This notebook follows a nanobody (VHH) of 114 residues modelled against a DinB-like domain-containing protein from Bacillaceae. Every structure and every effect on binding described here was computed by scoring interfaces from a structure prediction model; nothing was measured. Residues are numbered sequentially along each chain.

Target sequence: MKLQLDTSRKEVVQSVEMVSEDEMNLKPTDTTWSISQVLEHLYKTEKEITKAIHYTLTLPEQEPLPDKPIALTLDRTFKIKAKNSIVPSEKKMNKQQLLTDLESSRKELFTLIDSIPNDIDLTTRGFIHPAFKTLSLKQWIEFIGYHERRHLEQIHEIKDAVRKRNTSAQSKS

Starting design: QVQLVETGGGLVQPGGSLRLSCTASGFTFSSEIMTWYRQAPGKQRELVAVINSDGSKTNYTDSVRGRFTISRDNTKNMVYLQMNSLKPEDTAVYYCNVLSSESWGQGTQVTVSS

The predicted pose of the binder on its target:
């Protein structure tokens, strides 16, 4: 569980190592996110999920929740109907600050996970996901990794799109 | 309201086959992702198979991959599970569902025993 999250976070951080501050804030189109906006969405979503897990742990147990097909988050061909719950700001963002915010949100999540007693059943509590409906706390933690990997693909697409635009602009001049 | 009726369960010997059917109503069937789950005695309900809205994409849990086939008929509002090479560990009550629903039907019992 933590190993998968460490792997996906390492890949996200690596994906932006060679991206300039200007490229971080370029949008491929007016209706698509910049890399900075994807990173802002990631850390804010992780913070909100962490808060919801913390609150949900205070609630009474209920019947064990069945596993939902959350791996579909990675597969765009299933066309899961869900809207994003957290929209990033339109402010230009500093890469160093975004990486600090990502580190902070992951540390908060891991501190929470480490605080959960080993005898707590993570399948007997859950809360609503817009697409999958009620997910268990077990699956909410797993979802953070799937969500991050989906957005890693998006970062790669944005990098390709903004660099393709820059090459085309230089060719015209 | 979502209504789901599972049929086609029964007793079968190891290595045998069964075809489960699910009649669905109370939602726009052709626009929804459909699933099959199963629940063995004393165990949690587990995902078995998933099919997208037009039937063009499927996925399976590892223990049934290559043996089970999910399909759908959007003109009849039906989803199916073809189960081949059945094993004793496939013994369970089988449920269909729509991804957006947390209501369950009664399920259909599948028993694999010699």
């Amino acid at each position: 569980m933590k190993l998968q999250l460490d792997t996906s976070r390492k890949e996200v951080v690596q994906s932006v190592e060679m991206v300039s501050e200007d490229e971080m804030n370029l949008k491929p189109t007016d209706t698509t996110w910049s890399i900075s906006q994807v990173l802002e969405h990631l850390y804010k979503t992780e913070k909100e999920i962490t808060k919801a897990i913390h609150y949900t742990l205070t609630l009474p147990e209920q019947e064990p929740l069945p596993d939902k097909p959350i791996a579909l988050t990675l597969d765009r061909t299933f066309k899961i109907k869900a809207k994003n719950s957290i929209v990033p700001s339109e402010k230009k963002m500093n890469k160093q600050q975004l990486l600090t915010d990502l580190e902070s949100s992951r540390k908060e999540l891991f501190t929470l996970i480490d605080s959960i007693p080993n005898d707590i059943d993570l399948t007997t509590r859950g809360f609503i996901h817009p697409a999958f409906k009620t997910l268990s706390l077990k699956q909410w933690i797993e979802f953070i990794g799937y969500h991050e990997r989906r957005h890693l693909e998006q970062i790669h697409e944005i990098k390709d799109a903004v660099r393709k635009r820059n090459t085309s602009a230089q060719s015209k001049s | 309201q979502v209504q789901l009726v599972e049929t086609g369960g029964g007793l079968v010997q190891p290595g045998g086959s069964l075809r489960l059917s699910c009649t669905a109503s109370g939602f726009t069937f052709s626009s929804e992702i459909m699933t099959w789950y199963r629940q063995a005695p004393g165990k949690q309900r587990e995902l078995v198979a998933v099919i997208n809205s037009d039937g063009s994409k499927t996925n399976y849990t590892d223990s049934v991959r290559g043996r089970f086939t999910i399909s759908r008929d959007n003109t009849k509002n039906m989803v199916y599970l073809q189960m081949n090479s059945l094993k004793p560990e496939d013994t369970a009550v089988y449920y269909c569902n729509v991804l957006s629903s947390e209501s369950w039907g009664q399920g259909t019992q599948v028993t694999v025993s010699s």

In the starting model, the nanobody sat over a target surface made of a loop stretch (Pro66 to Phe78), helix residue Leu72 and a strand (Phe132 to Thr134). Binder residues Ile33 (CDR1) and Val50, Asn52 and Lys57 (CDR2) gathered around target Phe78, with Val50 also reaching Leu72. From the framework, Tyr37 lay against target Pro66 and hydrogen-bonded to the backbone of Asp67, while Leu47 met Pro69. In CDR3, Leu99 covered Pro69 and Phe132, Ser100 leaned on Lys133, and Glu102 formed a salt bridge with Lys68 and hydrogen bonds to Thr134. This design was the first baseline.

## Trial 1: S56D/S100T/E102D

Three mutations were made together. Ser56, in CDR2, had no steady contact with the target. In CDR3, Ser100 rested against target Lys133, and Glu102 held Lys68 through a salt bridge while also contacting Lys133 and Thr134.

Predicted binding was improved, and the triple mutant became the baseline. Asp102 kept all of Glu102's contacts, Thr100 lightly touched target Ala131 and Lys133, and Asp56 still met nothing. Elsewhere, binder Ser31 hydrogen-bonded to Lys81, Ile33 reached Ile80, and Asp54 formed a salt bridge with Lys79. Aspartate probably served at 102 because it keeps the negative charge facing Lys68, but the gain cannot be assigned to any one mutation.

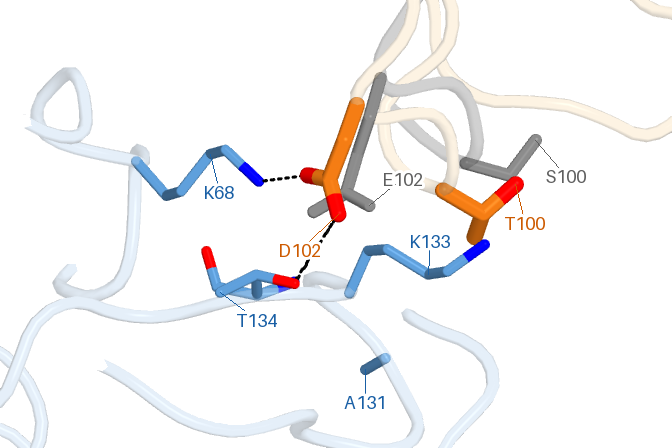
Close-up of E102D and S100T, with the old side chains in gray, the new ones in orange, and target residues Lys68, Ala131, Lys133 and Thr134 in blue. Dashes in these pictures mark polar contacts in a single prediction; the discussion ignores those that don't recur across predictions.

## Trial 2: V50D/L99I

Val50, in CDR2, was in contact with target Pro69, Leu72 and Phe78. Leu99, in CDR3, covered Pro69 and Phe132. Both were replaced at once.

The pair was computed to be favorable, and it was carried forward as the new baseline. Ile99 covered Pro69, Phe132 and also Phe78, whereas Asp50 only grazed Pro69 and Leu72. Binder Lys57 gained a salt bridge with target Asp75, and Ile33 moved from Ile80 to Leu72; Ser31 lost its hydrogen bonds to Lys81. The wider hydrophobic contact of Ile99 may have helped, though the two mutations were not separated.

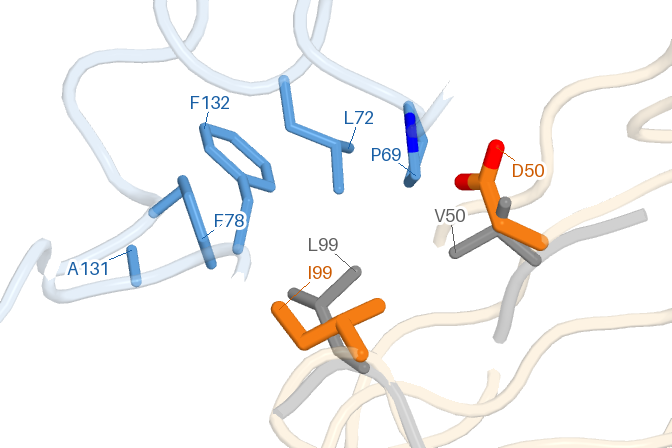
Close-up of L99I and V50D with target residues Pro69, Leu72, Phe78, Ala131 and Phe132.

## Trial 3: I99G

Ile99 sat in the middle of the CDR3 contact, against target Pro69, Phe78 and Phe132. This single mutation replaced it with glycine.

Predicted affinity was far lower, so the baseline stayed. The model no longer placed the binder with confidence, which leaves no new contacts to read. Glycine has no side chain to cover those three hydrophobic residues, and that is the likely reason.

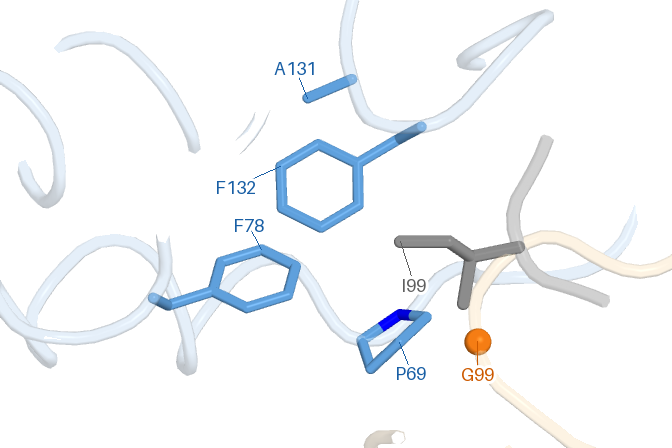
Close-up of I99G with target residues Pro69, Phe78, Ala131 and Phe132.

## Trial 4: I99M

The same isoleucine, with the same three target neighbors, was exchanged for methionine, which is also hydrophobic but longer and unbranched.

Predicted binding was again sharply reduced, and the baseline was kept. No dependable placement came out of the model. The loss suggests that hydrophobic character alone was not enough at 99 and that side-chain shape may matter, though the contacts cannot confirm it.

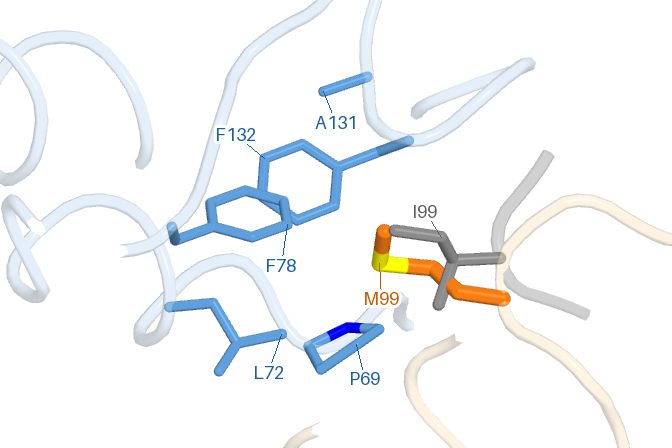
Close-up of I99M with target residues Pro69, Leu72, Phe78, Ala131 and Phe132.

## Trial 5: D50E/T100F/D102S

Asp50 and Thr100 made only light contacts, the first with target Pro69 and Leu72, the second with Ala131 and Lys133. Asp102 carried the salt bridge to Lys68 and the hydrogen bonds to Thr134. All three changed together.

The combination was computed to be strongly unfavorable, and the baseline did not move. The binder's position on the target became uncertain. Serine cannot supply the charge that paired with Lys68, which may have contributed, but Glu50 and Phe100 were present too and no single cause can be named.

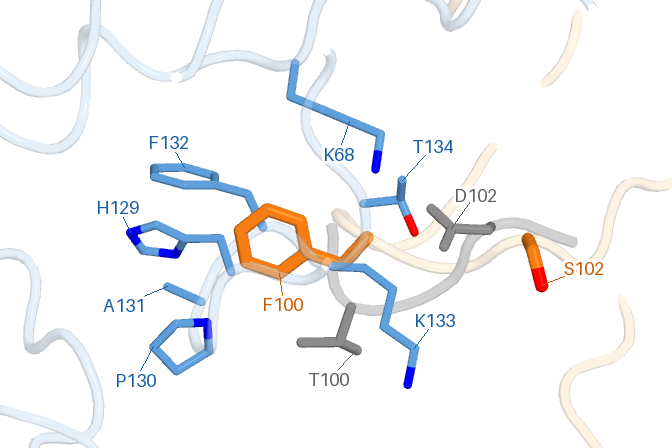
Close-up of T100F and D102S laid onto the earlier design's pose, with target residues Lys68, His129, Pro130, Ala131, Phe132, Lys133 and Thr134.

## Trial 6: I33L/D50K

In CDR1, Ile33 lay against target Leu72 and Phe78. Nearby in CDR2, Asp50 brushed Pro69 and Leu72. Leucine went in at 33 and lysine at 50.

Predicted affinity fell far below that of the baseline, which was retained. The model gave no trustworthy interface for the pair. I33L changed the shape of a hydrophobic side chain and D50K reversed a charge; either might have been responsible.

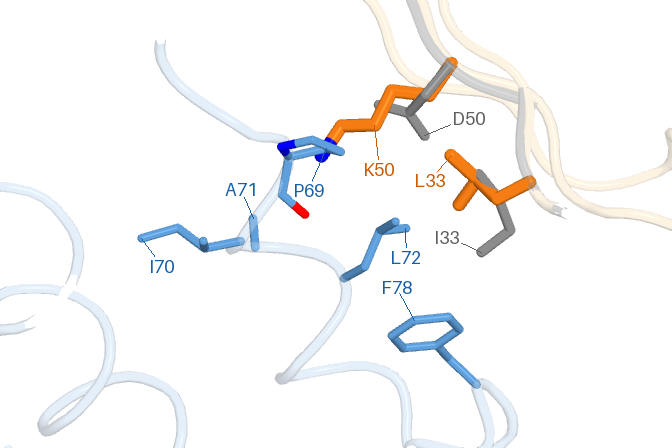
Close-up of D50K and I33L laid onto the earlier design's pose, with target residues Pro69, Ile70, Ala71, Leu72 and Phe78.

## Trial 7: I33F/T100V/D102H

This trial touched CDR1 and CDR3 together: Ile33 against target Leu72 and Phe78, Thr100 lightly against Ala131 and Lys133, and Asp102 with its salt bridge to Lys68 and its contacts with Lys133 and Thr134.

Predicted binding was much reduced, leaving the baseline in place. Again the binder could not be positioned reliably. Histidine is mostly uncharged at neutral pH, so a weakened pairing with Lys68 is one plausible factor among three mutations.

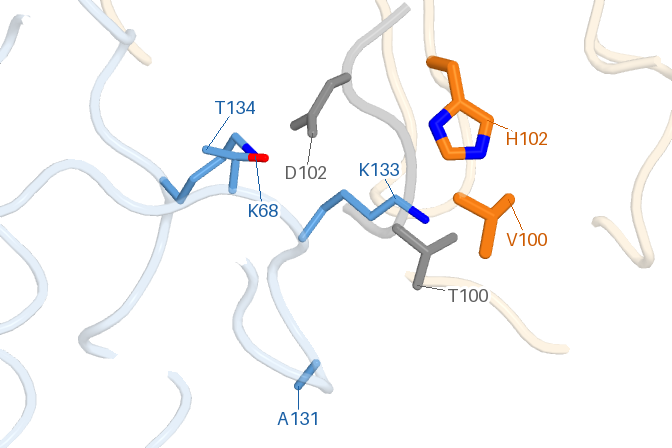
Close-up of D102H and T100V laid onto the earlier design's pose, with target residues Lys68, Ala131, Lys133 and Thr134.

## Trial 8: I33V

Here Ile33 alone was shortened to valine. The isoleucine had been in contact with target Leu72 and Phe78.

The change was computed to be favorable, and the valine variant became the baseline. Val33 met the same two target residues. A slightly smaller hydrophobic side chain may fit better here, but the unchanged contacts do not show why.

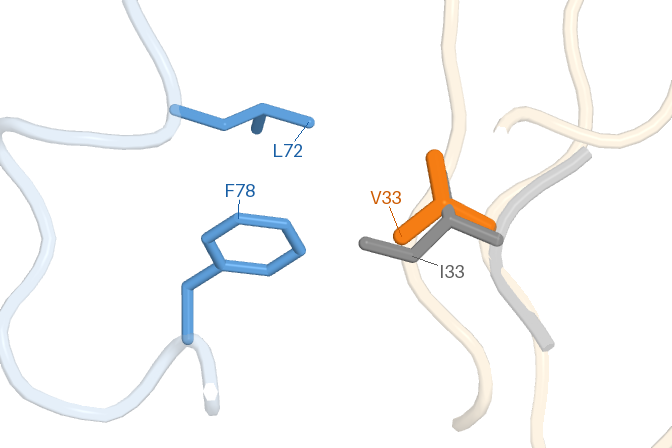
Close-up of I33V with target residues Leu72 and Phe78.

## Trial 9: I99P/T100S

Two neighbors in CDR3 were replaced: Ile99, covering target Pro69, Phe78 and Phe132, and Thr100, lightly touching Ala131 and Lys133.

Predicted affinity was far lower, and the baseline stood. The modelled interface lost its confidence. Proline restricts the backbone and may have disturbed the CDR3 loop, although T100S was not tested separately.

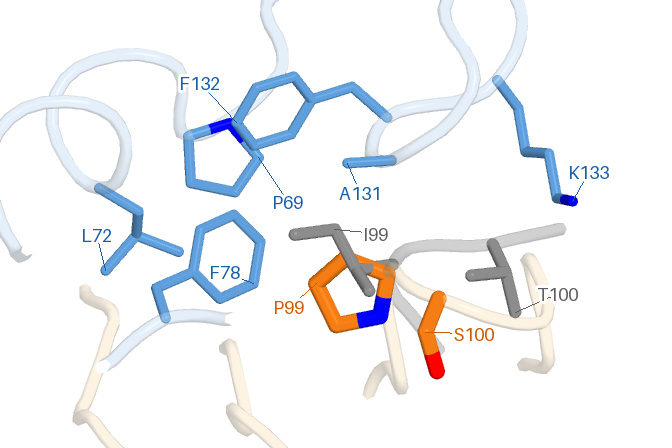
Close-up of I99P and T100S with target residues Pro69, Leu72, Phe78, Ala131, Phe132 and Lys133.

## Trial 10: D50Y/I99Y

Tyrosine was placed at two positions. Asp50 had only grazed target Pro69 and Leu72; Ile99 had covered Pro69, Phe78 and Phe132.

Predicted binding was reduced, plainly but less drastically than in the collapsed models, and the baseline was unchanged. Tyr50 made fuller contact with Pro69 and Leu72, and Tyr99 kept all three of isoleucine's neighbors. Binder Thr100 gained contact with Phe132 and a hydrogen bond from its backbone to Lys68. Asp102, however, lost its contact with Lys133 and its hydrogen bonds to Thr134. The bulk of the two tyrosines may have cost more at Asp102 than it gained elsewhere.

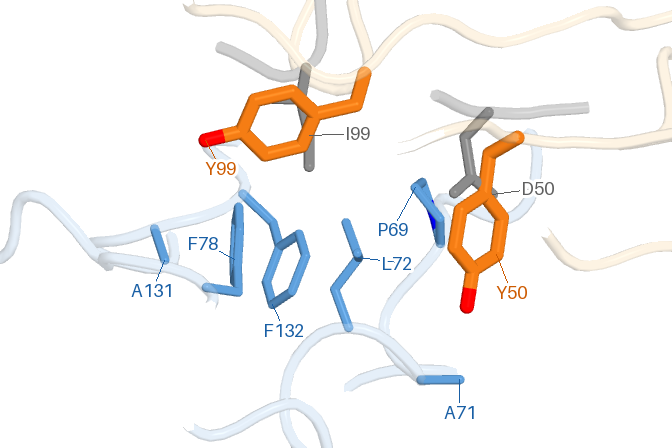
Close-up of I99Y and D50Y with target residues Pro69, Ala71, Leu72, Phe78, Ala131 and Phe132.

## Trial 11: V33R

Val33, in contact with target Leu72 and Phe78, was replaced on its own by arginine.

The mutation was computed to be highly unfavorable, so the baseline was kept. No confident arrangement of the complex remained. A long, charged side chain is a poor match for two hydrophobic target residues, which probably explains the loss.

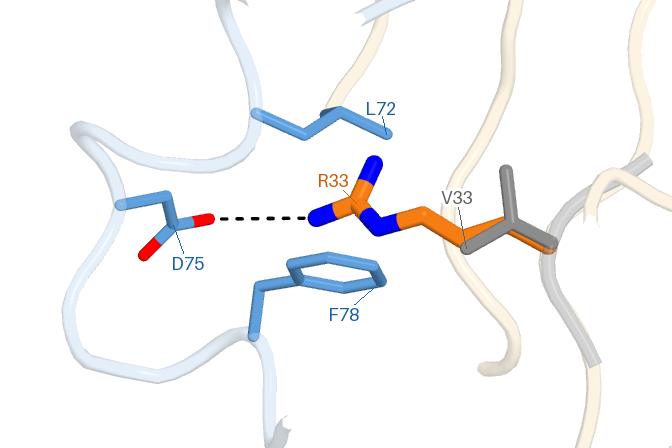
Close-up of V33R with target residues Leu72, Asp75 and Phe78.

## Trial 12: T35W/I99L

Thr35, at the end of CDR1, made slight contact with target Pro69. Ile99 covered Pro69, Phe78 and Phe132. Tryptophan and leucine replaced them together.

Predicted binding dropped sharply, and the baseline was retained. The model could not settle the binder on the target. Leu99 had been accommodated in the starting design, while Trp35 brought much more bulk; crowding is possible, but the pair was not separated.

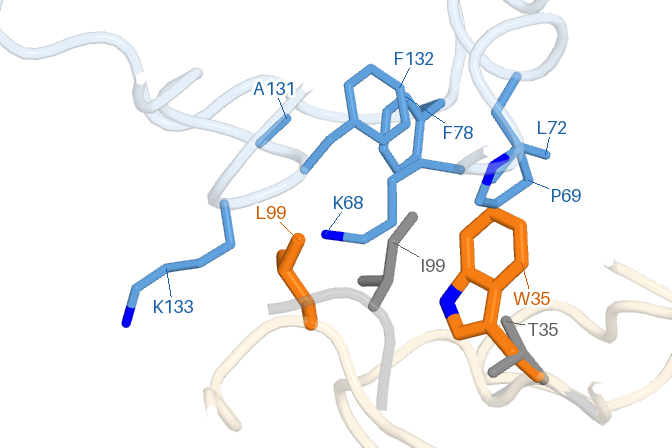
Close-up of I99L and T35W laid onto the earlier design's pose, with target residues Lys68, Pro69, Leu72, Phe78, Ala131, Phe132 and Lys133.

## Trial 13: I99W/S101W/D102H

Three consecutive CDR3 residues changed. Ile99 covered target Pro69, Phe78 and Phe132, Ser101 lightly touched Lys68 and Lys133, and Asp102 held Lys68 and Thr134.

Predicted affinity was very much lower, and the baseline remained. The interface could not be modelled with confidence. Two bulky tryptophans and the loss of aspartate's charge could each have contributed.

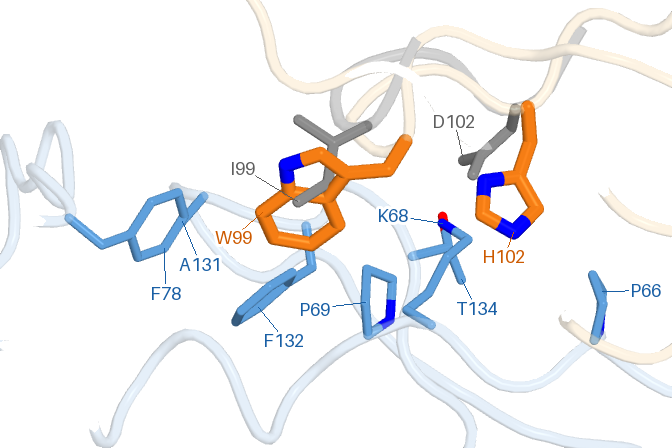
Close-up of I99W and D102H laid onto the earlier design's pose, with target residues Pro66, Lys68, Pro69, Phe78, Ala131, Phe132 and Thr134.

## Trial 14: T35V

Thr35, with its slight contact to target Pro69, was changed alone to valine, a residue of similar size without the hydroxyl group.

Predicted binding was strongly reduced, so the baseline did not change. Yet Val35 kept the light touch on Pro69, and binder Gln44 even gained a hydrogen bond to target Thr123. The contacts do not explain the loss; the missing hydroxyl may matter in some way they do not show.

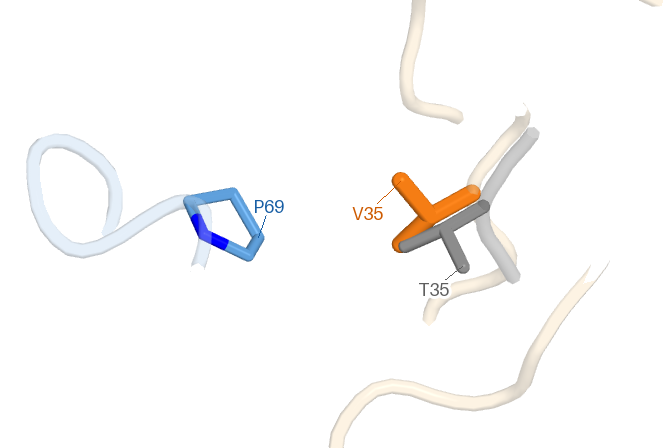
Close-up of T35V with target residue Pro69.

## Trial 15: T35I

The same threonine, still only lightly against Pro69, was replaced by isoleucine, which is larger and also lacks the hydroxyl.

The mutation was computed to be very unfavorable, and the baseline was left as it was. This time the binder's placement was itself uncertain. Loss of polarity and added size are both possible reasons.

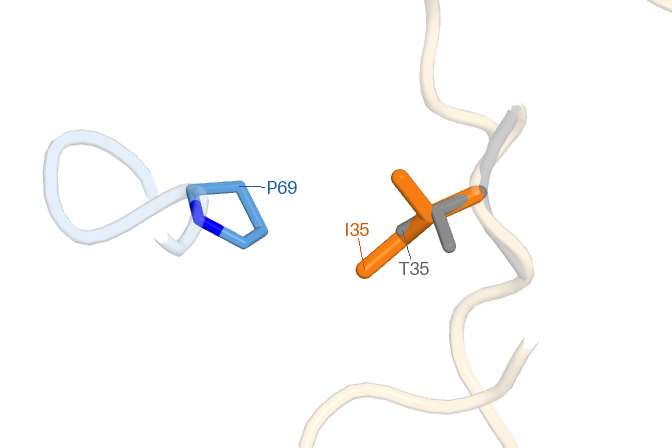
Close-up of T35I laid onto the earlier design's pose, with target residue Pro69.

## The final design

The overall best was the baseline set in trial 8, carrying I33V/V50D/S56D/L99I/S100T/E102D relative to the start. Its predicted binding was far better than that of the starting design, and its interface was modelled with confidence.

Final design: QVQLVETGGGLVQPGGSLRLSCTASGFTFSSEVMTWYRQAPGKQRELVADINSDGDKTNYTDSVRGRFTISRDNTKNMVYLQMNSLKPEDTAVYYCNVITSDSWGQGTQVTVSS

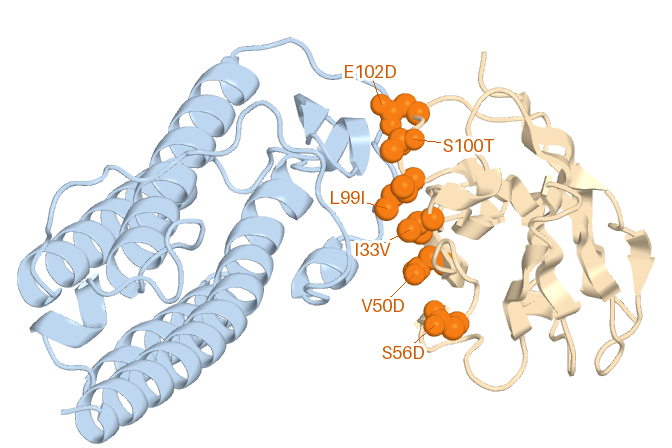
The whole final complex, with the target in pale blue, the binder in pale orange, and the side chains that differ from the start as orange spheres.

## What this target wants from a binder

The predictions favor a compact hydrophobic center flanked by charge pairs. At position 99, a branched aliphatic side chain suited target Pro69, Phe78 and Phe132: isoleucine served best, and leucine was accommodated at the start. Glycine and methionine each failed alone, while proline, tyrosine and tryptophan appeared only in losing combinations. Position 33 favored a small hydrophobic residue against Leu72 and Phe78, with valine ahead of isoleucine and arginine strongly disfavored.

Position 102 favored an acid to pair with Lys68 and hydrogen-bond to Thr134. Every combination that put serine or histidine there lost heavily, though neither was tested alone. Position 35 favored threonine, since valine and isoleucine each failed alone despite its slight contact with the target. Aspartate at 50 and threonine at 100 belonged to the best design, but their own contributions were never isolated.

Other contacts in the final model were never tested by mutation: binder Glu32 with target Lys81, Lys57 with Asp75 and Thr77, Tyr37 with Pro66 and the backbone of Asp67, Gln44 with Pro64, Arg45 with Pro66, and Leu47 with Pro69. Keeping them is a reasonable default. The mutations to avoid are charge at 33, loss of the acid at 102, and reshaping of 99 or 35.